# Designing a minibinder against a Clostridium O-acetyl-ADP-ribose deacetylase

How does a small helical protein grip a surface that is both oily and charged? This site on a Clostridium O-acetyl-ADP-ribose deacetylase sets aromatic and aliphatic side chains beside lysines and glutamates, so a binder must cover the former without stranding the latter. All structures and binding effects here are model predictions, and experiments might show otherwise.

Target sequence: MTKFEILLDDITKIKFDAIINAANTSLLGGGGVDGAIHKACGNKLLEECRTLNGCLTGKAKLTKSYNLVERGVYWVIHTVGPIYRNSGSEEKYLRNAYRSVLDIAVNYSDYYTKQINEYINKNLYLFNTNKFNENKQKEFFIKDCKNYIEEHPIKTIAFPSISTGAYSYPVREACNIALDEILTFIEKSPDIFNEIAIVCIDEKIYTTFKALYEEKL

Starting binder, 69 residues: SDLTDEEIAERLYKQRFFLVLFLDSDNNGEDSEELKKFMISFLEHLLSMAKKEKVKRQLRKMIRKVKSK

A model of the two together, with the target as the first chain:
């Protein structure tokens, strides 16, 4: 049975197998939690993000965590929530961001294997003077990727509050969407993850989540 | 035959994530040592063709990182 928690803490300083980044469409870093995660992971995260060619609003992409491995965090799932313009479509995009993250977290092994194989196949020929060396190098990177996946299963995940920073989504509405999507997922799939947390650096957002969660009990 | 500095820079940009994957790998066996030697040889070959000092400095930095693995 999945444990659900709402925490007042720094998402870059706690131990979860995967943490979620509230990214922008470029995936190349920014302010707020995005900046903190990039700083904590180090420049290797930026290099992996460059290979992903951005991410559409409501979608998500997966990377390794690099320097955060020392804290027992092995994956970053980057998602892009909507900028709030009161246009009527933002709720669907925000719900899709949570859903995209959860889908990747469930299917991380196949997702990352495919992503790395595509990068290798597209780009490895640039090192090579012959096909034999290319095949040996491909085998190295594929084996390394498989080992990383096997060593680091995703059983615990931590979300920030998506779109409630510079993107200005009204806090109560965004918190309610987050709880609806996460709690509905747990209800439908209660044995996939050991723990899902919402981790808030901002006390006002934290108390909003706590109050809304109490209303749902 | 020889690559221009712009062609070298473009290759390095597209392939930089391979350097990250190698440097981040926990695999230190015989195949890792073989790959290390190949990467150094390849980067040194590019260095021999480079003309601009900015490109040469970038290549030297990458070679040092691979050697220190």
């Amino acid at each position: 049975m999945t444990k659900f928690e709402i925490l007042l803490d720094d998402i870059t300083k706690i131990k979860f197998d995967a943490i979620i980044n509230a990214a922008n469409t470029s995936l190349l870093g920014g302010g707020g939690v995005d900046g903190a995660i990039h700083k904590a992971c180090g420049n290797k995260l930026l290099e992996e993000c460059r290979t992903l060619n951005g991410c559409l609003t409501g979608k998500a992409k997966l990377t390794k965590s690099y320097n955060l491995v020392e804290r027992g965090v092995y994956w970053v799932i980057h998602t892009v929530g909507p900028i709030y313009r009161n246009s009527g479509s933002e709720e669907k995009y925000l719900r899709n961001a949570y859903r995209s993250v959860l889908d990747i977290a469930v299917n991380y092994s196949d997702y990352y294997t495919k992503q790395i194989n595509e990068y290798i196949n597209k780009n490895l020929y640039l090192f090579n003077t012959n096909k034999f060396n290319e095949n040996k190098q491909k085998e190295f990177f594929i084996k390394d990727c498989k080992n990383y996946i096997e060593e680091h299963p995703i059983k615990t995940i931590a979300f920030p509050s998506i779109s409630t920073g510079a993107y200005s989504y009204p806090v109560r509405e965004a918190c309610n969407i987050a709880l609806d999507e996460i709690l509905t997922f747990i209800e439908k799939s209660p044995d996939i993850f050991n723990e899902i947390a919402i981790v808030c650096i901002d006390e006002k957002i934290y108390t909003t989540f706590k109050a809304l969660y109490e209303e749902k009990l | 035959s020889d690559l221009t500095d712009e062609e070298i820079a473009e290759r390095l940009y597209k392939q930089r994530f391979f350097l990250v994957l190698f440097l981040d790998s926990d695999n230190n066996g015989e195949d890792s040592e073989e790959l290390k030697k190949f990467m150094i040889s390849f980067l040194e070959h590019l260095l021999s063709m480079a003309k601009k000092e900015k490109v040469k400095r970038q290549l030297r930095k990458m070679i040092r990182k691979v050697k220190s693995k």

Each candidate modifies the running best, initially the starting binder, and is compared with it. Substitutions are always in the binder, and the residues they contact are the target's.

## R16K+F18Y+L35A

Problem: R16 forms a salt bridge with target E47, F18 nestles among Y119, I120, N123, L124 and F141, and L35 touches Q137, F140 and F141. What does R16K+F18Y+L35A do?

Solution: It is predicted to impair binding. Y18 adds hydrogen bonds to the target backbone, but K16 loses the salt bridge and A35 reaches only F140. Those losses may outweigh the gain.

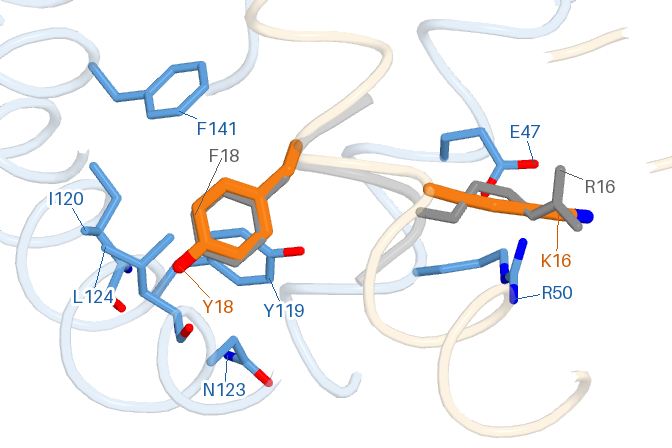
F18Y and R16K near target E47, Y119 and F141, with old side chains gray, new ones orange and target residues blue. The close-ups each come from a single predicted structure, whose polar contacts are dashed; some don't hold up in repeat predictions, and the text doesn't count them.

## R16N+F17R+L35W

Problem: F17 lies against target E48, T51, I116 and Y119, with R16 at E47 and L35 at F140 and F141. How does R16N+F17R+L35W fare?

Solution: The calculation strongly disfavors it. The binder shifts, N16 has no lasting contact, and R17 takes over E47 while leaving I116 and Y119. W35 keeps both phenylalanines. A charge probably suits the partly nonpolar site at 17 badly.

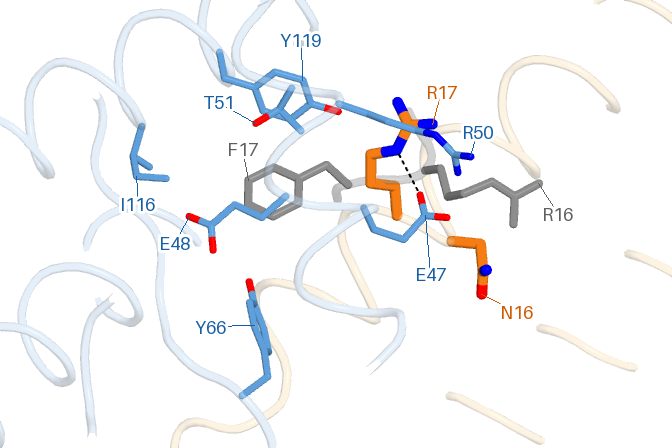
F17R and R16N near target E47, R50, I116 and Y119.

## R16K+E34K+L35E

Problem: R16 pairs with target E47, E34 pairs with K136, and L35 meets F140 and F141. What follows from R16K+E34K+L35E?

Solution: This is a much poorer predicted binder. K16 keeps the salt bridge this time, but K34 hardly reaches K136 and E35 retains only F140. Breaking an ion pair and placing a carboxylate beside an aromatic ring are both plausible costs.

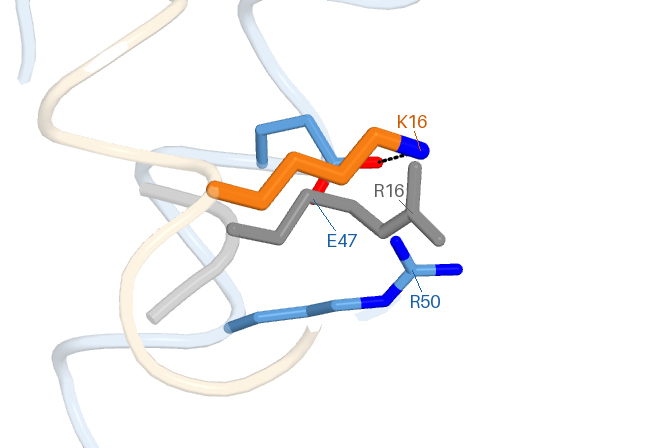
R16K beside target E47 and R50.

## L21Q+L23E

Problem: L21 rests on target F141, while L23 only grazes K44. What happens when L21Q+L23E makes both polar?

Solution: The pair is expected to hurt greatly. Q21 hydrogen-bonds to K64 and Y66, and E23 pairs with K44, yet binder F18 loses Y119 and I120. The polar gains seem to come at the expense of nonpolar packing.

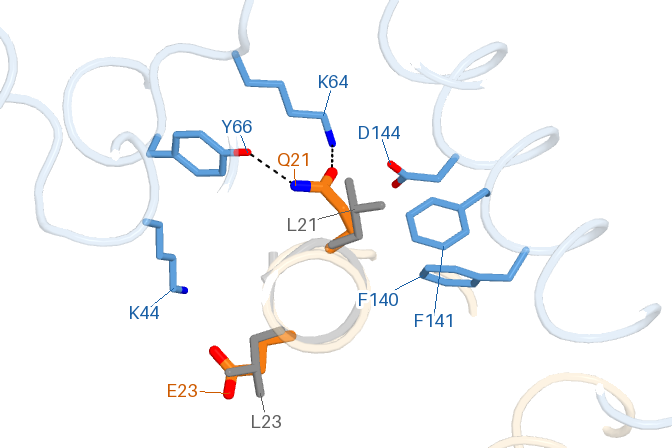
L21Q and L23E near target K44, K64, Y66 and F141.

## F18L+F42L

Problem: F18 occupies the target patch around Y119, L124 and F141, and F42 touches F127. Does F18L+F42L matter?

Solution: Predicted binding is about the same, and the running best stays. L18 keeps those partners and L42 still meets F127, suggesting that neither position strictly needs a ring.

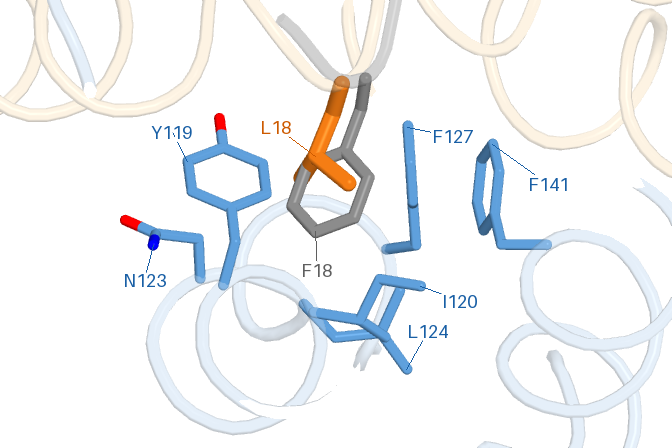
F18L among target Y119, L124, F127 and F141.

## R16H+F17H

Problem: R16 holds target E47, and F17 covers I116 and Y119. Where does R16H+F17H lead?

Solution: It is predicted to impair binding severely. The binder cannot be placed reliably, so no contacts explain the result. Histidine, usually uncharged and fairly polar, may replace neither arginine's charge nor phenylalanine's oily face.

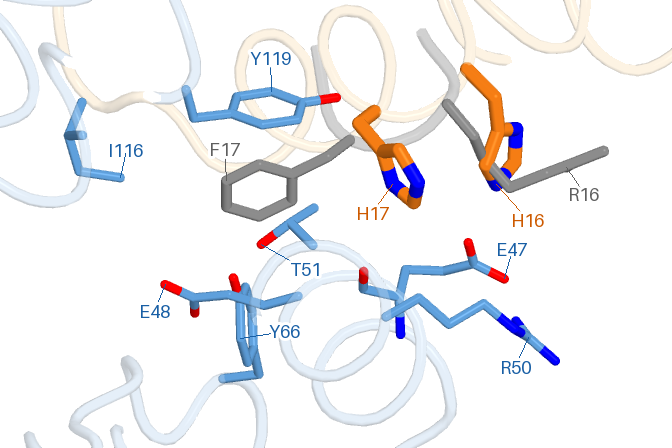
F17H and R16H with target E47, R50, I116 and Y119.

## F18M+L35I

Problem: F18 and L35 both touch target F141, with F18 also at Y119 and L35 at F140. What about F18M+L35I?

Solution: The calculation sees little difference, and neither substitution is kept. M18 retains Y119 and F141. I35 leaves F141, but binder F22 gains it. Nonpolar side chains of similar size can apparently share out this surface in different ways.

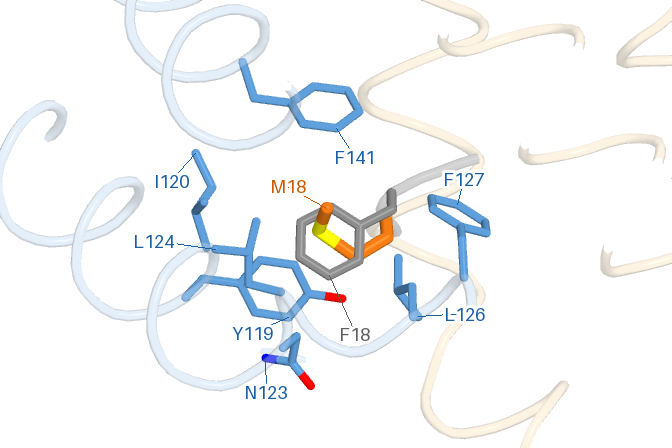
F18M near target Y119, N123, L126 and F141.

## V20L+L35A

Problem: V20 sits against target K44, E47 and Y66, and L35 against Q137, F140 and F141. V20L+L35A enlarges one and trims the other, with what effect?

Solution: A far poorer predicted binder results, with no dependable binding arrangement to inspect. Crowding at 20 or lost packing at 35 could be responsible.

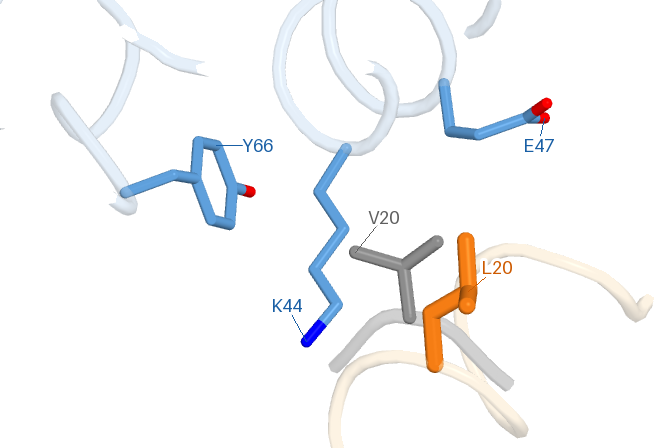
V20L with target K44, E47 and Y66.

## F17W+F42M

Problem: F17 fits among target E48, T51, I116 and Y119, and F42 leans on F127. What does F17W+F42M bring?

Solution: It is heavily disfavored by the calculation. W17 adds E47 and a hydrogen bond to Y66, and M42 keeps F127. However, binder F18 loses I120 and N123, and binder D24 loses K64. The larger ring may push its neighbors out of place.

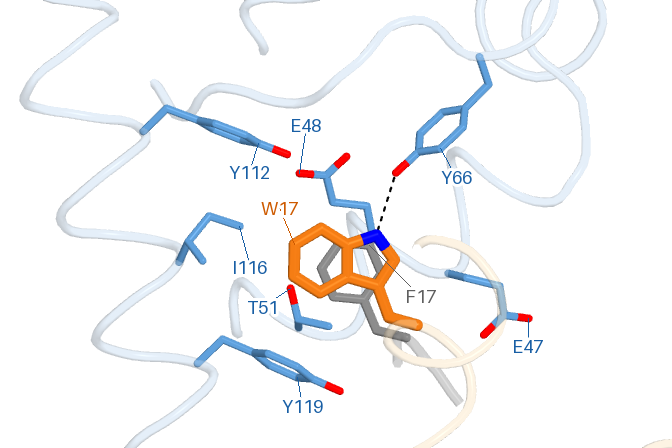
F17W near target E47, Y66, I116 and Y119.

## L21F+L23F+F42Y

Problem: L21 touches target F141, L23 brushes K44, and F42 meets F127. How does L21F+L23F+F42Y compare?

Solution: It is expected to hurt considerably. F21 adds K64 and D144, F23 remains peripheral, and Y42 hydrogen-bonds to the L126 backbone. As with L21Q+L23E, binder F18 stops packing against Y119 and I120, hinting that replacing these leucines unseats the first helix.

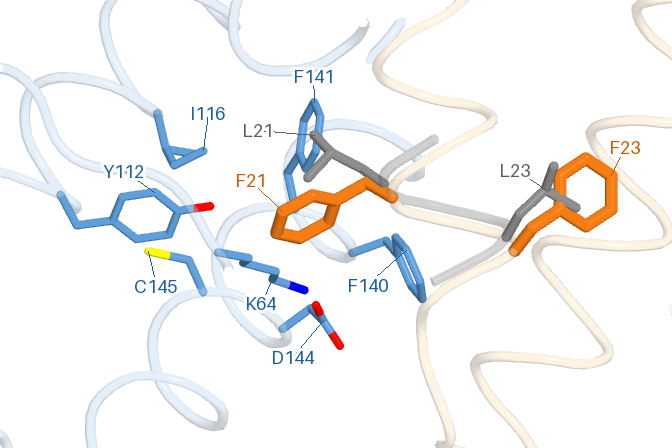
L21F and L23F near target K64, F141 and D144.

## S1M+Q15L+S32A

Problem: S1 has no regular target partner, Q15 hydrogen-bonds to the N123 backbone while touching L126 and F127, and S32 meets F140. What comes of S1M+Q15L+S32A?

Solution: Predicted binding improves greatly, and this becomes the running best. L15 gives up the hydrogen bond but keeps L126 and F127, A32 stays on F140, and M1 remains free. Nonpolar side chains probably match these oily partners better, though no single substitution can be credited.

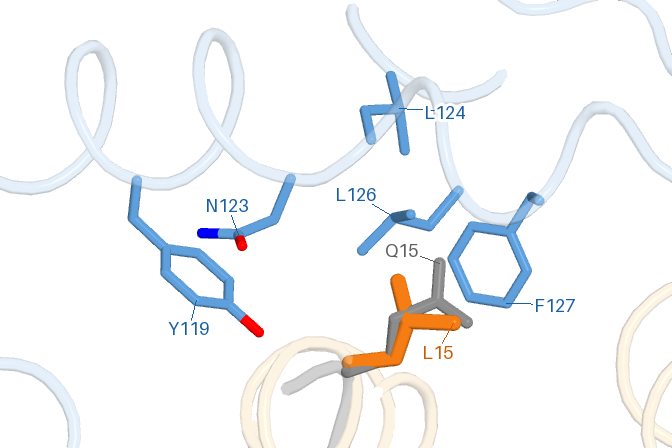
Q15L beside target N123, L126 and F127.

## F38L+F42Y

Problem: In the new running best, F38 touches target F127 and Q137, and F42 also meets F127. What does F38L+F42Y do?

Solution: It is a poorer predicted binder. L38 loses F127, while Y42 hydrogen-bonds to the L126 backbone and binder R11 loses its own bond there. That exchange may gain too little to offset the missing ring.

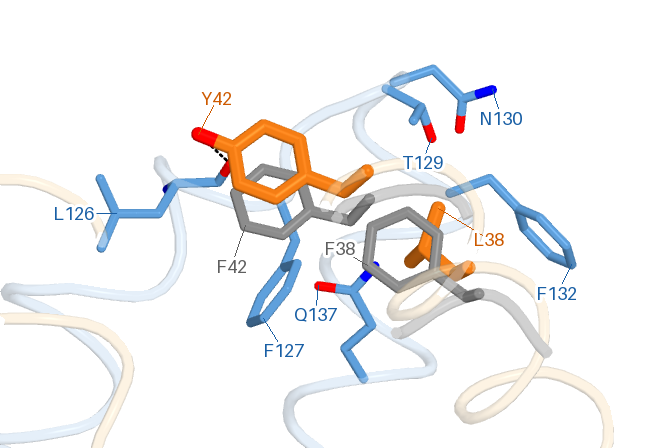
F38L and F42Y near target L126, F127 and Q137.

## A32I+L35V+F42Y

Problem: A32 touches target F140, L35 spans Q137, F140 and F141, and F42 rests on F127. How does A32I+L35V+F42Y fare?

Solution: The calculation disfavors it. I32 keeps F140 and Y42 again bonds to L126, but V35 reaches only F140, and binder S25 and D31 lose their holds on D144 and F140. Bulk at 32 with less reach at 35 may disturb this region.

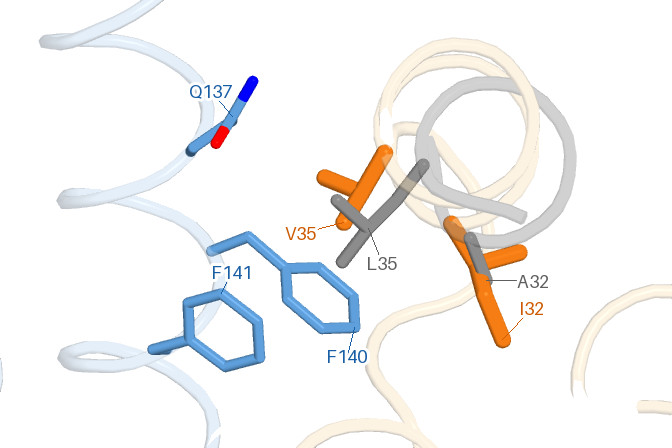
L35V and A32I near target Q137, F140 and F141.

## F17L+L43F

Problem: F17 contacts target E48, T51, I116 and Y119, whereas L43 makes no persistent target contact. What follows from F17L+L43F?

Solution: The pair is expected to help, and joins the running best. L17 gives up I116 but keeps the others, and binder R16 now lies against R50 and T51. A smaller nonpolar residue may let the helix settle better, although F43, still without a target partner, could contribute through the binder's fold.

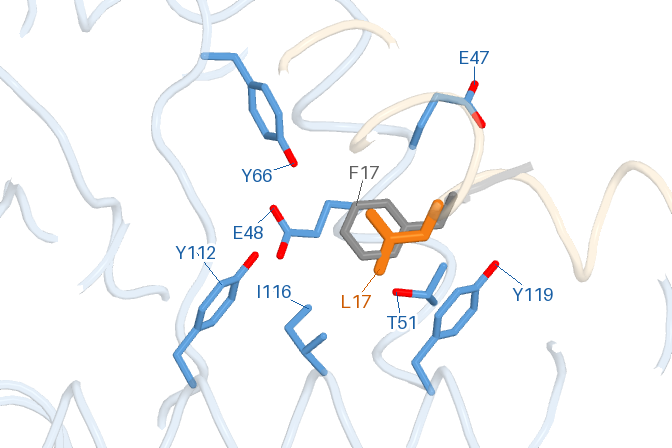
F17L near target E48, T51, I116 and Y119.

## L17P+D24E

Problem: L17 touches target E48, T51 and Y119, with a backbone hydrogen bond to Y119. D24 forms salt bridges with K44 and K64. What about L17P+D24E?

Solution: Predicted binding is sharply impaired. P17 loses the hydrogen bond, and E24 loses K64. Proline lacks a backbone NH and probably distorts the helix, while the longer acid may be misplaced between the lysines.

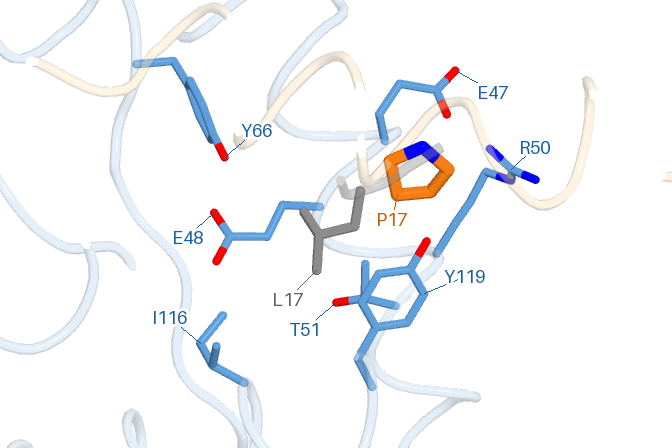
L17P near target E47, R50, T51 and Y119.

## F38W+F42V

Problem: F38 now touches target F127, T129 and Q137, and F42 shares F127. What does F38W+F42V change?

Solution: It is expected to hurt. W38 trades T129 for L124 and F132, V42 keeps F127, and binder R16 loses T51 and its backbone bond to Y119. These contacts offer no clear explanation.

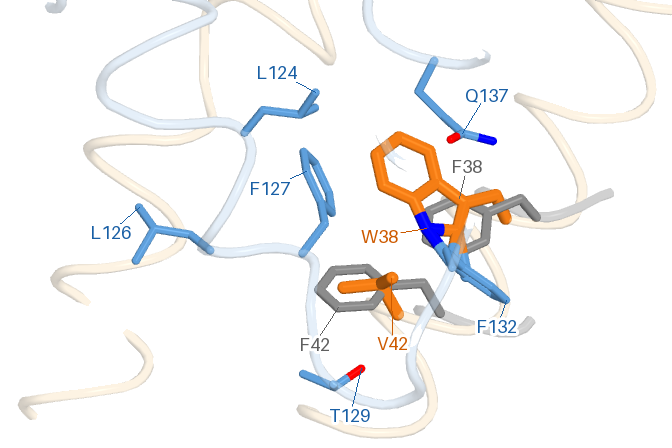
F38W and F42V near target L124, F127, F132 and Q137.

## R16Y+D24W

Problem: R16 pairs with target E47, and D24 with K44 and K64. What happens when R16Y+D24W makes both aromatic?

Solution: This is a much poorer predicted binder. Y16 touches only E47 and W24 only K44, without salt bridges. Rings seem to be poor substitutes for complementary charges here.

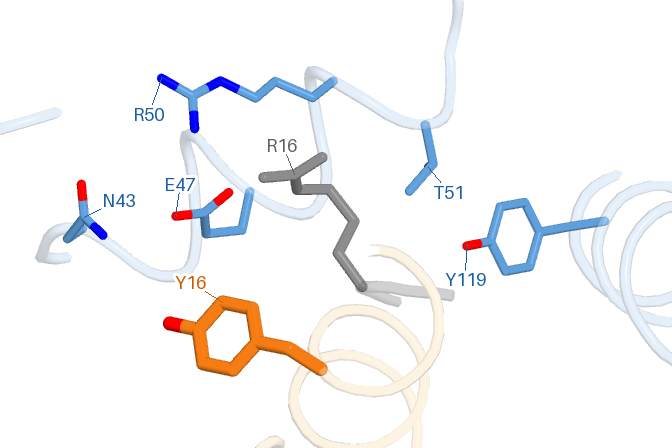
R16Y near target E47, R50 and T51.

## What this target wants

The best design carries S1M+Q15L+F17L+S32A+L43F and is a far better predicted binder than the start, with a confidently modelled interface.

Final binder: MDLTDEEIAERLYKLRLFLVLFLDSDNNGEDAEELKKFMISFFEHLLSMAKKEKVKRQLRKMIRKVKSK

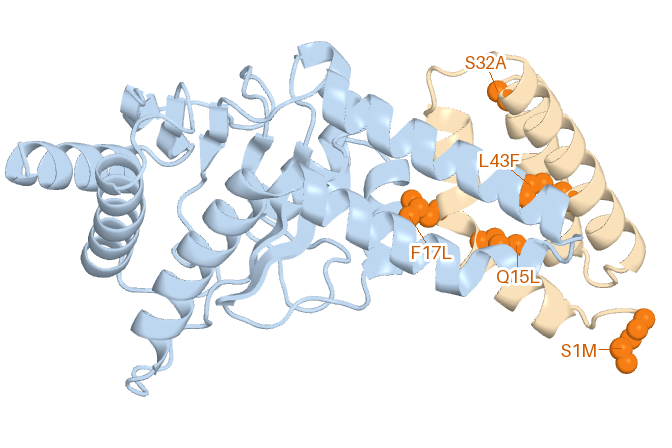
The final complex, with the target pale blue, the binder pale orange and side chains that differ from the start as orange spheres.

The predictions favor a nonpolar center. Binder L15, F38 and F42 cover target F127, L17 and F18 meet Y119, and L21, F22, A32 and L35 cover F140 and F141. Leucine suits 15 and 17, and alanine suits 32. Leucine or methionine appears tolerated at 18, isoleucine at 35 and leucine at 42.

At the charged rim, they favor keeping binder R16 for target E47, D24 for K44 and K64, and E34 for K136, with compact V20 beside Y66.

They disfavor candidates with tryptophan, proline or polar residues at 17, a small, charged or very bulky residue at 35, or replacements for L21 or F38. Extra hydrogen bonds, such as those from tyrosine at 18 or 42, do not ensure better predicted binding. Because every candidate combines substitutions, these preferences for individual positions remain inferences.